Q: What is the target?

A: It is an ArnR1-like winged helix-turn-helix domain-containing protein from Aeropyrum, possibly just one domain of it. The binder is a nanobody.

Q: Here are the sequences, each numbered consecutively rather than by an antibody scheme.

Target: MEGLIYAVLKAIGENGVLTPGDAVRLVSAPRYRVLAAFQVLEELGLAETIYSRGSHKVFALTSLGRKVLLAVENGLTIRGLLEEGVERASPTLSEASSADQVISSGT

Starting nanobody: QVQLQESGGGLVQPGGSLRLSCAASGSDDIIVLMGWYRQAPGKQRELVAAIAIDGRIVYADSVKGRFTISRDNAKNTVYLQMNSLKPEDTAVYYCTAIAEDDFTRYWGQGTQVTVSS

Predicted complex (target, then binder):
Amino acid sequence: MEGLIYAVLKAIGENGVLTPGDAVRLVSAPRYRVLAAFQVLEELGLAETIYSRGSHKVFALTSLGRKVLLAVENGLTIRGLLEEGVERASPTLSEASSADQVISSGT
Amino acid sequence: QVQLQESGGGLVQPGGSLRLSCAASGSDDIIVLMGWYRQAPGKQRELVAAIAIDGRIVYADSVKGRFTISRDNAKNTVYLQMNSLKPEDTAVYYCTAIAEDDFTRYWGQGTQVTVSS
């Protein structure tokens, strides 16, 4: 799972604009898994459909998608980026955890 | 088979402008997307800009505000107006097209753009 989302993100970034058929050949995964990865990337705002006709689509990265790909290529992880975003959105949680005591509320 | 012919490359000083053109021929197929990629020596090929038949446009972040893509659907021709050119824009620029039949992708032979004093 984690590898397919990244592999598809990278394939779009390296090829600029990509069809699902192109992606299937590049990442060697079943079409339905590749389409699911595109849908996840679209819902996260990392990719967008720039043209479609029937079942045929052309995808490109959004500005955010290119930034995320660059960050991951420079050694960050998607998980790390998400965790940082949550901490910035919840200053109280960040302040509480600064004492080395993460509030592990058991949920 | 779609054939793509680029033109308009050359040598230009920093801050200058060039206009690239690419005409698609050799098939009655509808060309649903046309665009430009570039590849500098030692670097991976990267998208510069693409434009779909319905007018939807994508630009690389590095060229937004300096480059403008357009297309003439009647002539199956795509244009790239490149303004405020920088040495970092030096590359071989490749035209690309996606045909409606099976969304097959085609590439041109490339045209050299060199930005240097």

Where is the site?

A: It centres on target strands carrying I50, Y51, R53, H56, K57, V58 and A60, with loop residues G16, V17 and T19 and helix residues N15, D22 and R66. All structures and outcomes here are computed predictions, not laboratory measurements.

Q: The first trial is R56G/V58L, in CDR2. Binder R56 forms a salt bridge with target E48, hydrogen-bonds to the T49 backbone and rests on I50, while binder V58 touches I50 and A60. Is binding gained or reduced?

A: Greatly reduced, by prediction, and no reliable pose emerges. Glycine removes a side chain and leucine adds bulk, but either could be responsible. The starting design remains the parent sequence.

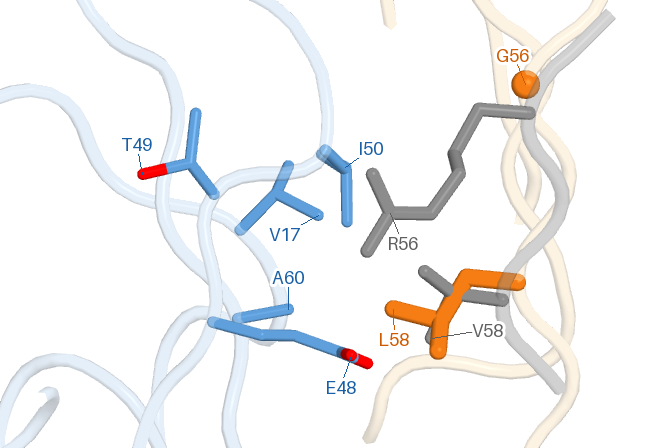
R56G/V58L near target E48, T49, I50 and A60, with old side chains gray, new ones orange and target residues blue. Throughout, dashed lines are the polar contacts of just the one model drawn; some don't hold up in repeat predictions, and the text doesn't count them.

Q: Next, V58E replaces that same binder valine beside target I50 and A60. Where does it stand relative to the parent sequence?

A: Behind it in predicted binding. The glutamate touches target V17 and A60 and pairs with R66, but leaves I50 and approaches the negative E48. Lost hydrophobic contact and repulsion probably outweigh the salt bridge.

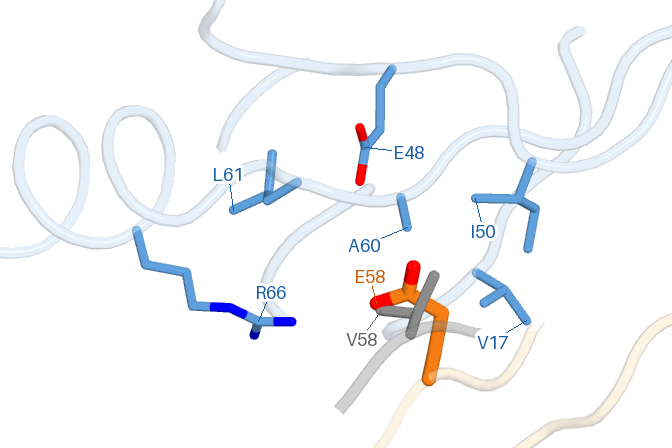
V58E among target V17, E48, I50, A60 and R66.

Q: In CDR3, binder R105 hydrogen-bonds to the backbone of target V17 and forms a salt bridge with D22. How does R105W stack up?

A: It comes out ahead in the predictions and becomes the parent sequence. Tryptophan lies against V17 and hydrogen-bonds to D22. Its ring probably covers the nonpolar valine better, while its NH still gives the aspartate a partner.

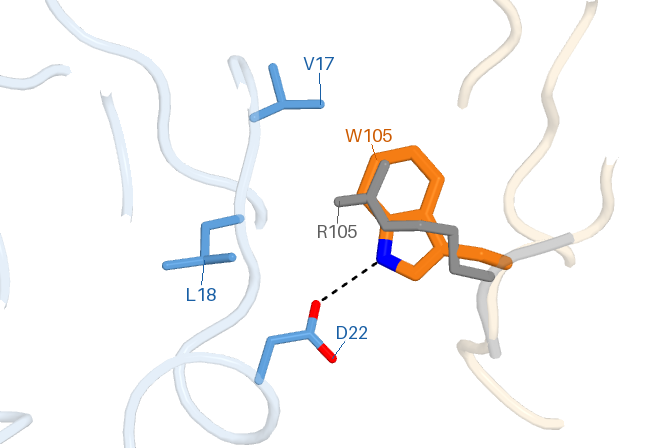
R105W beside target V17, L18 and D22.

Q: Binder L33, in CDR1, rests against target I50. Summarise the binding consequence of L33I.

A: Sharply reduced predicted binding. Isoleucine still meets I50 and adds target V58, but contacts from binder D61 to target R66 and binder F103 to target K57 drop away. Branching nearer the backbone may disturb the fit, though the contacts hardly explain so large a loss.

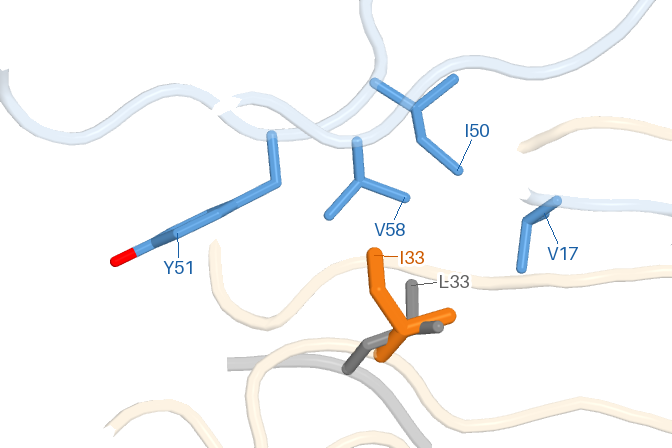
L33I with target V17, I50, Y51 and V58.

Q: Binder I98, in CDR3, only grazes target V58. Does I98S help or hurt?

A: It is predicted to hurt badly. Serine makes no lasting target contact, binder Y37 loses a hydrogen bond to the target V17 backbone, and binder F103 leaves target K57. The isoleucine may matter mainly by supporting its own loop.

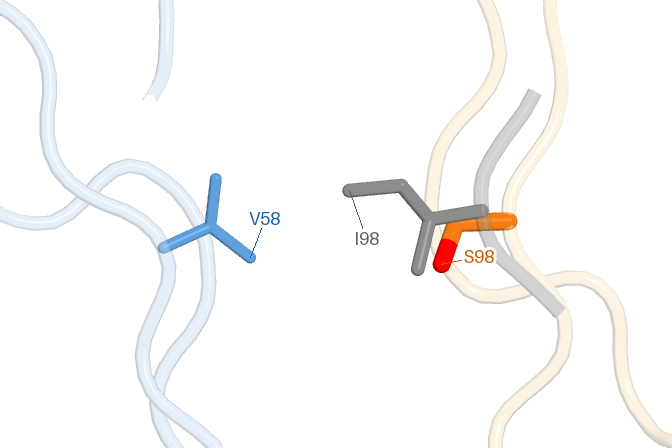
I98S beside target V58.

Q: Binder E100, also in CDR3, hydrogen-bonds to target Y51 and lies along R53 in a salt bridge. After E100D, how well does the nanobody bind?

A: Probably about as well as before, according to the prediction, so the parent sequence stays. The shorter aspartate keeps only a backbone hydrogen bond with R53, suggesting that the salt bridge is dispensable.

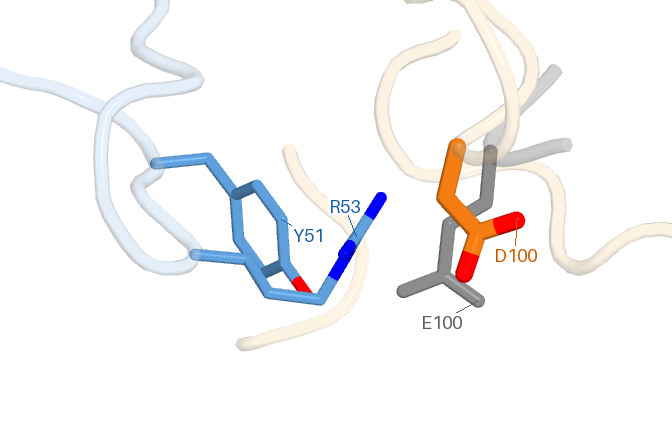
E100D near target Y51 and R53.

Q: Now R56N/F103Y. Binder R56 contacts target E48, T49 and I50, and F103, in CDR3, nestles among target T19, Y51, H56, K57 and V58. Is binding gained or reduced?

A: The prediction is that it is reduced. Asparagine touches I50 and hydrogen-bonds to its backbone, giving up E48 and T49. Tyrosine keeps target Y51, H56 and V58 but loses T19 and K57. The ring may sit less well, but this trial cannot separate the substitutions.

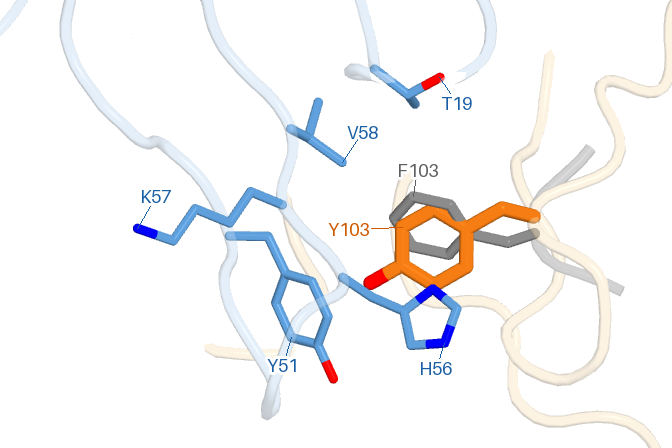
F103Y among target T19, Y51, H56, K57 and V58.

Q: E100K/F103Y changes that same ring and the binder glutamate that meets target Y51 and R53. Where does this variant stand?

A: Far behind the parent sequence in computed binding, with no dependable placement. A positive charge near target R53 could be repelled, although the tyrosine may contribute too.

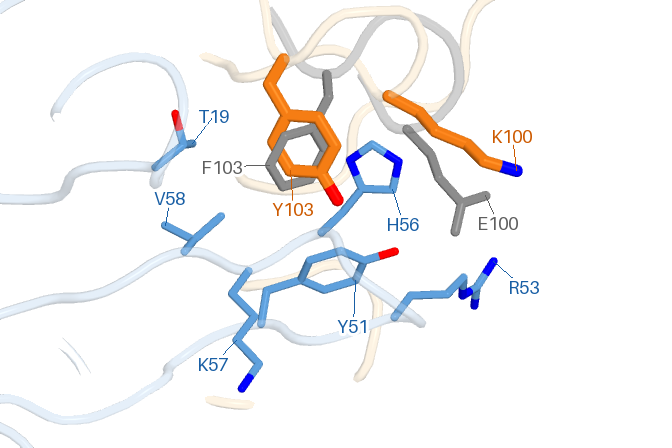
E100K/F103Y with target T19, Y51, R53, H56, K57 and V58.

Q: R56K alone replaces the binder arginine that reaches target E48, T49 and I50. How does it stack up?

A: Far ahead in predicted binding, and it is carried forward. Lysine keeps only the I50 contact. Meanwhile binder E100 trades its salt bridge with target R53 for hydrogen bonds to target H56, and binder Y37 lets go of the V17 backbone. The interface may settle better overall, but the lysine's own contacts do not explain the gain.

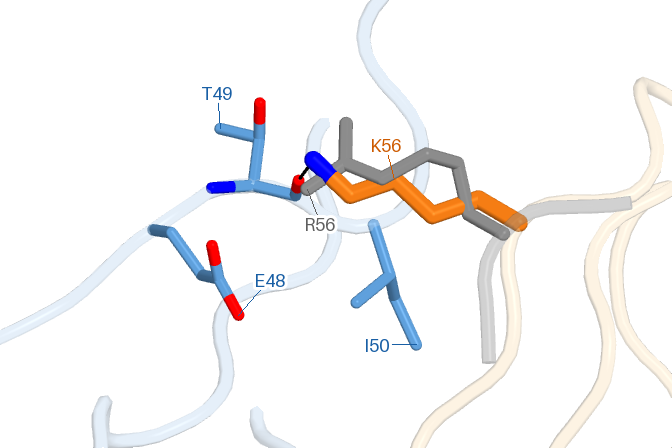
R56K beside target E48, T49 and I50.

Q: Binder V32, in CDR1, sits against target Y51. Summarise the consequence of V32M.

A: Much weaker predicted binding. Methionine still touches Y51, but binder F103 no longer does, and binder E100 loses a hydrogen bond to target H56 and pairs with R53 again. The longer side chain probably crowds the residues around Y51.

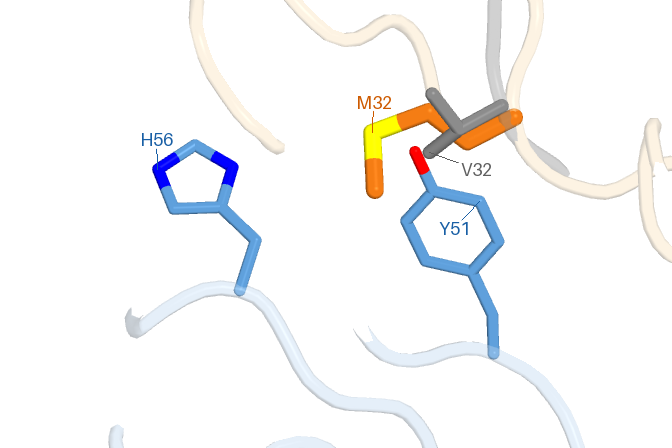
V32M near target Y51 and H56.

Q: V32Y/F103T changes that valine at target Y51 and the binder ring spanning target T19, Y51, H56, K57 and V58. Does it help or hurt?

A: It hurts severely in the predictions. The new tyrosine touches target Y51 and H56, while threonine meets only G21, and binder E100 loses hydrogen bonds to Y51 and H56. Extra bulk at 32, the missing ring at 103, or both may shift the pose.

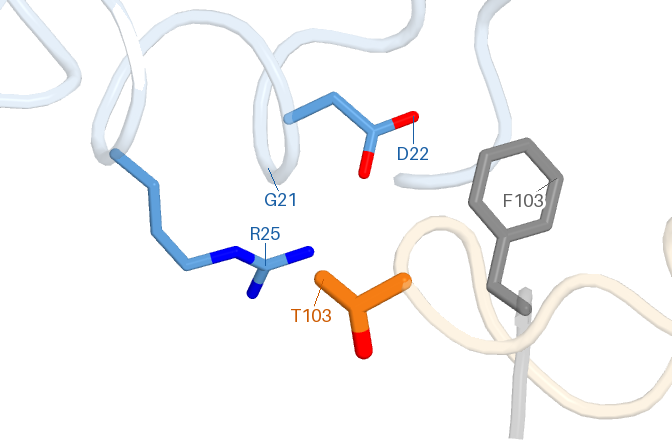
F103T near target G21, D22 and R25, with the old binder laid onto the new pose.

Q: Binder E100 now hydrogen-bonds to target Y51 and H56, and F103 keeps its broad patch. After E100S/F103N, how well does the nanobody bind?

A: Probably far less well, going by the prediction. Serine retains only a backbone hydrogen bond with target H56, and asparagine leaves the patch to hydrogen-bond to target R25. Small polar groups seem poor replacements, though neither is tested alone.

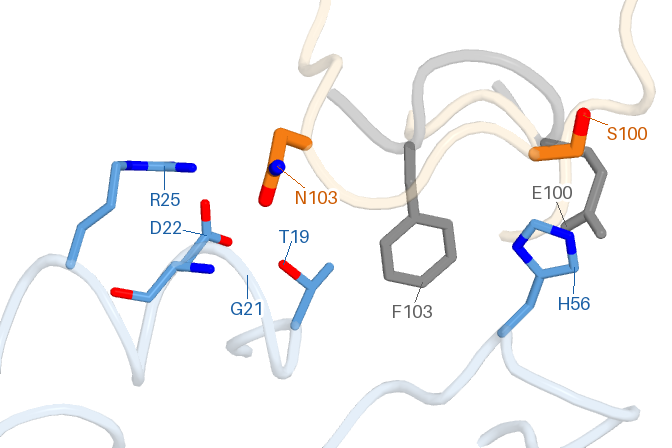
E100S/F103N near target T19, G21, D22, R25 and H56, with the old binder laid onto the new pose.

Q: E100T/F103Q replaces the same binder pair, both of which contact target Y51 and H56. Is binding gained or reduced?

A: Heavily reduced, as modelled. Threonine just brushes Y51 and glutamine touches only target T19. Together they leave Y51 and H56 largely unengaged, which likely accounts for the drop.

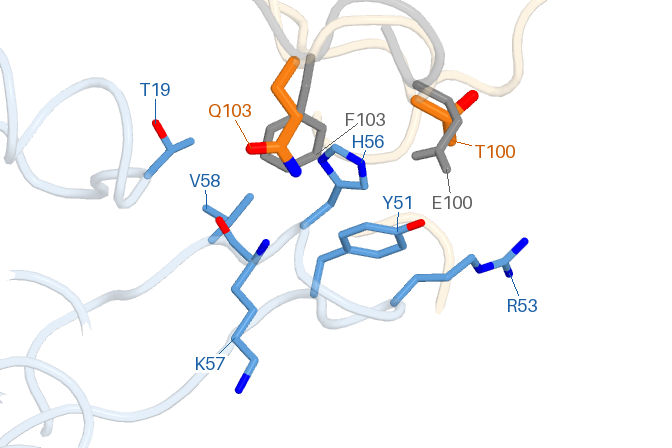
E100T/F103Q with target T19, Y51, R53, H56, K57 and V58.

Q: Take F103Y by itself, where the phenylalanine meets target T19, Y51, H56, K57 and V58. Where does it stand relative to the parent sequence?

A: Far behind in predicted binding. Tyrosine keeps T19, Y51 and H56 but loses target K57 and V58, and binder E100 swaps its H56 hydrogen bonds for the R53 salt bridge. This isolates the added hydroxyl, which probably lacks room or a polar partner.

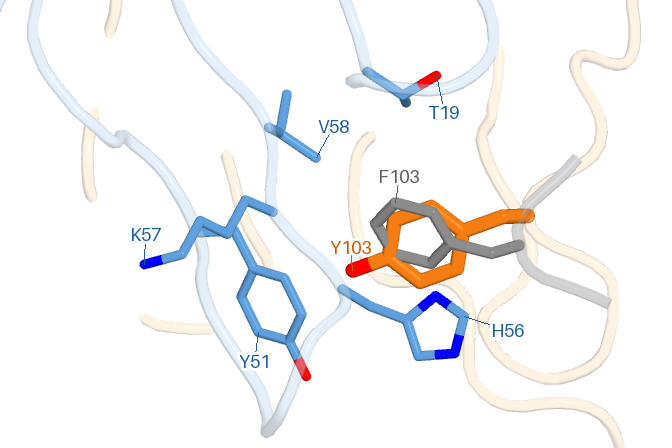
F103Y against target T19, Y51, H56, K57 and V58.

Q: K56E/F103S alters the binder lysine lying on target I50 and that same phenylalanine. How does it stack up?

A: It is predicted to fall far behind, and its position on the target is uncertain. Serine removes the ring, and glutamate could be repelled by target E48. Their separate effects are unknown.

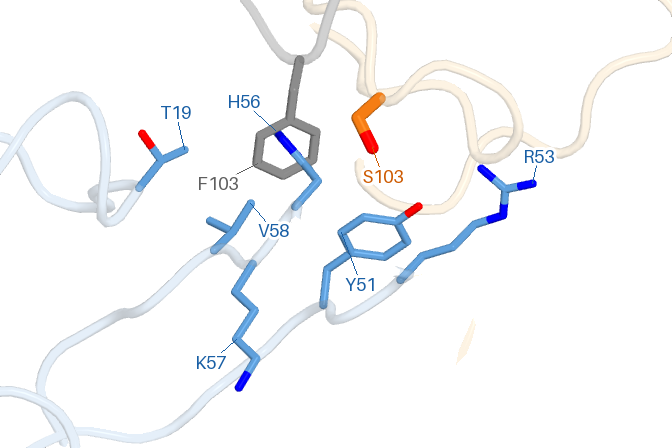
F103S with target T19, Y51, R53, H56, K57 and V58.

Q: Binder A52, in CDR2, lightly touches target I50 and Y51, and D101, in CDR3, skims target H56. Summarise the consequence of A52S/D101F.

A: Enhanced predicted binding, so both substitutions enter the parent sequence. Serine hydrogen-bonds to the I50 backbone, while phenylalanine finds no persistent target contact. A small hydroxyl plausibly suits an exposed strand backbone, but an indirect effect of F101 is possible, so neither gets sole credit.

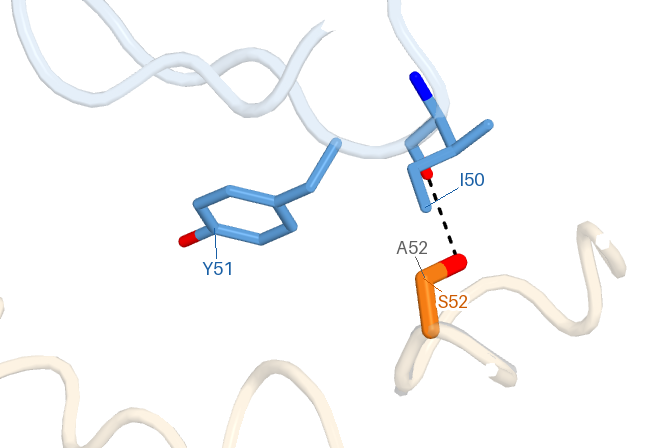
A52S beside target I50 and Y51.

Q: Binder K56 still rests on target I50. Does restoring arginine, with K56R, help or hurt?

A: Neither, by prediction, and lysine stays. Arginine now touches only I50, without its former bonds to target E48 and T49. The earlier advantage of lysine therefore seems to depend on the surrounding sequence or pose.

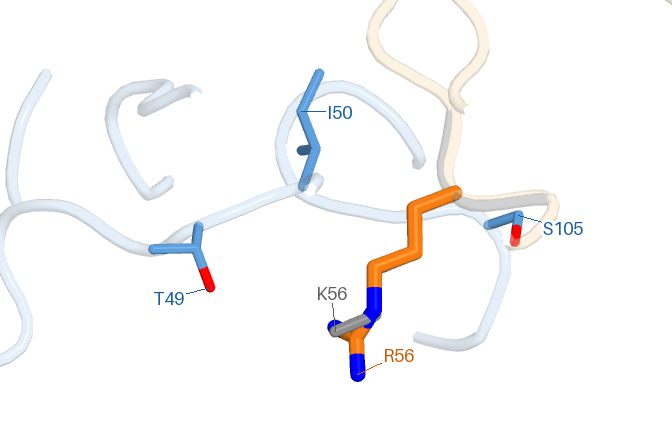
K56R with target T49, I50 and S105, the old binder laid onto the new pose.

Q: Binder L33 contacts target I50, while E100 hydrogen-bonds to target Y51 and H56. After L33D/E100K, how well does the nanobody bind?

A: It is expected to bind far less well, and no convincing pose appears. Aspartate would put charge against a hydrophobic residue, and lysine cannot accept hydrogen bonds as glutamate does. Either may be costly.

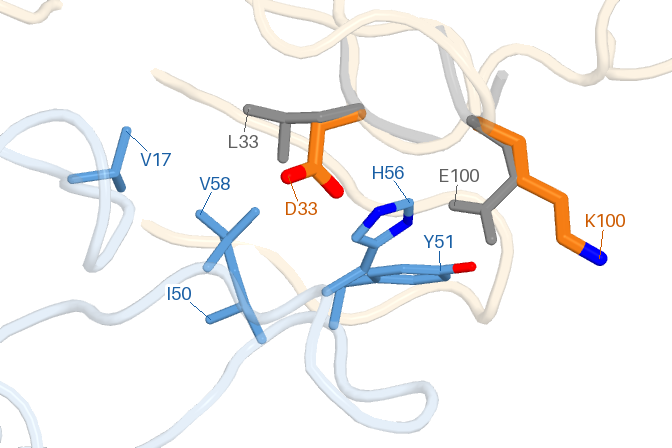
L33D/E100K near target V17, I50, Y51, H56 and V58, with the variant laid onto the earlier design's pose.

Q: Which design is best overall?

A: The one carrying A52S/R56K/D101F/R105W. Its predicted binding is far better than the starting design's, and its interface is modelled with confidence.

Final nanobody: QVQLQESGGGLVQPGGSLRLSCAASGSDDIIVLMGWYRQAPGKQRELVAAISIDGKIVYADSVKGRFTISRDNAKNTVYLQMNSLKPEDTAVYYCTAIAEFDFTWYWGQGTQVTVSS

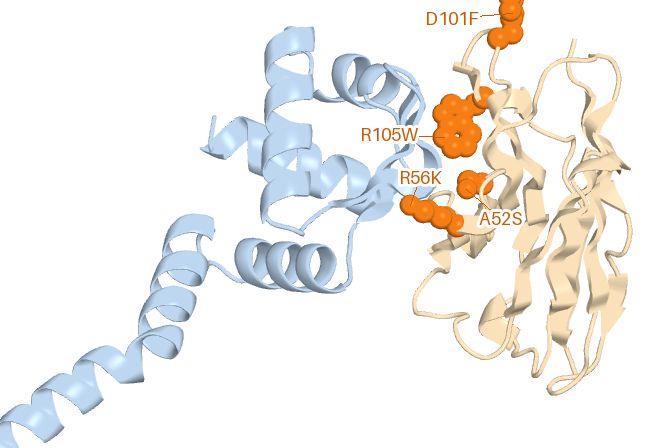
The whole final complex, with the target pale blue, the binder pale orange and side chains that differ from the start as orange spheres.

Q: What does this target want from a binder?

A: The predictions favor closely fitted nonpolar side chains over the target's strands: binder V32 at Y51, L33 at I50, V58 at V17, I50 and A60, and F103 across T19, Y51, H56 and K57. Binder I98 is worth keeping despite its slight contact.

Around these, they favor binder W105, which combines a ring against target V17 with a hydrogen bond to D22, and S52 at the target I50 backbone, tested only together with F101. Binder position 56 takes lysine or, in the final setting, arginine. Position 100 suits glutamate, which hydrogen-bonds to target Y51 and H56, though aspartate does about as well in an earlier parent sequence.

They disfavor extra bulk at binder position 32, altered branching at 33, negative charge at 58, serine at 98 and even an added hydroxyl at 103. Lysine at 100 and polar replacements for the ring at 103 also fare poorly, though only tried in combinations. On this surface, shape and hydrophobic fit appear to count for more than salt bridges.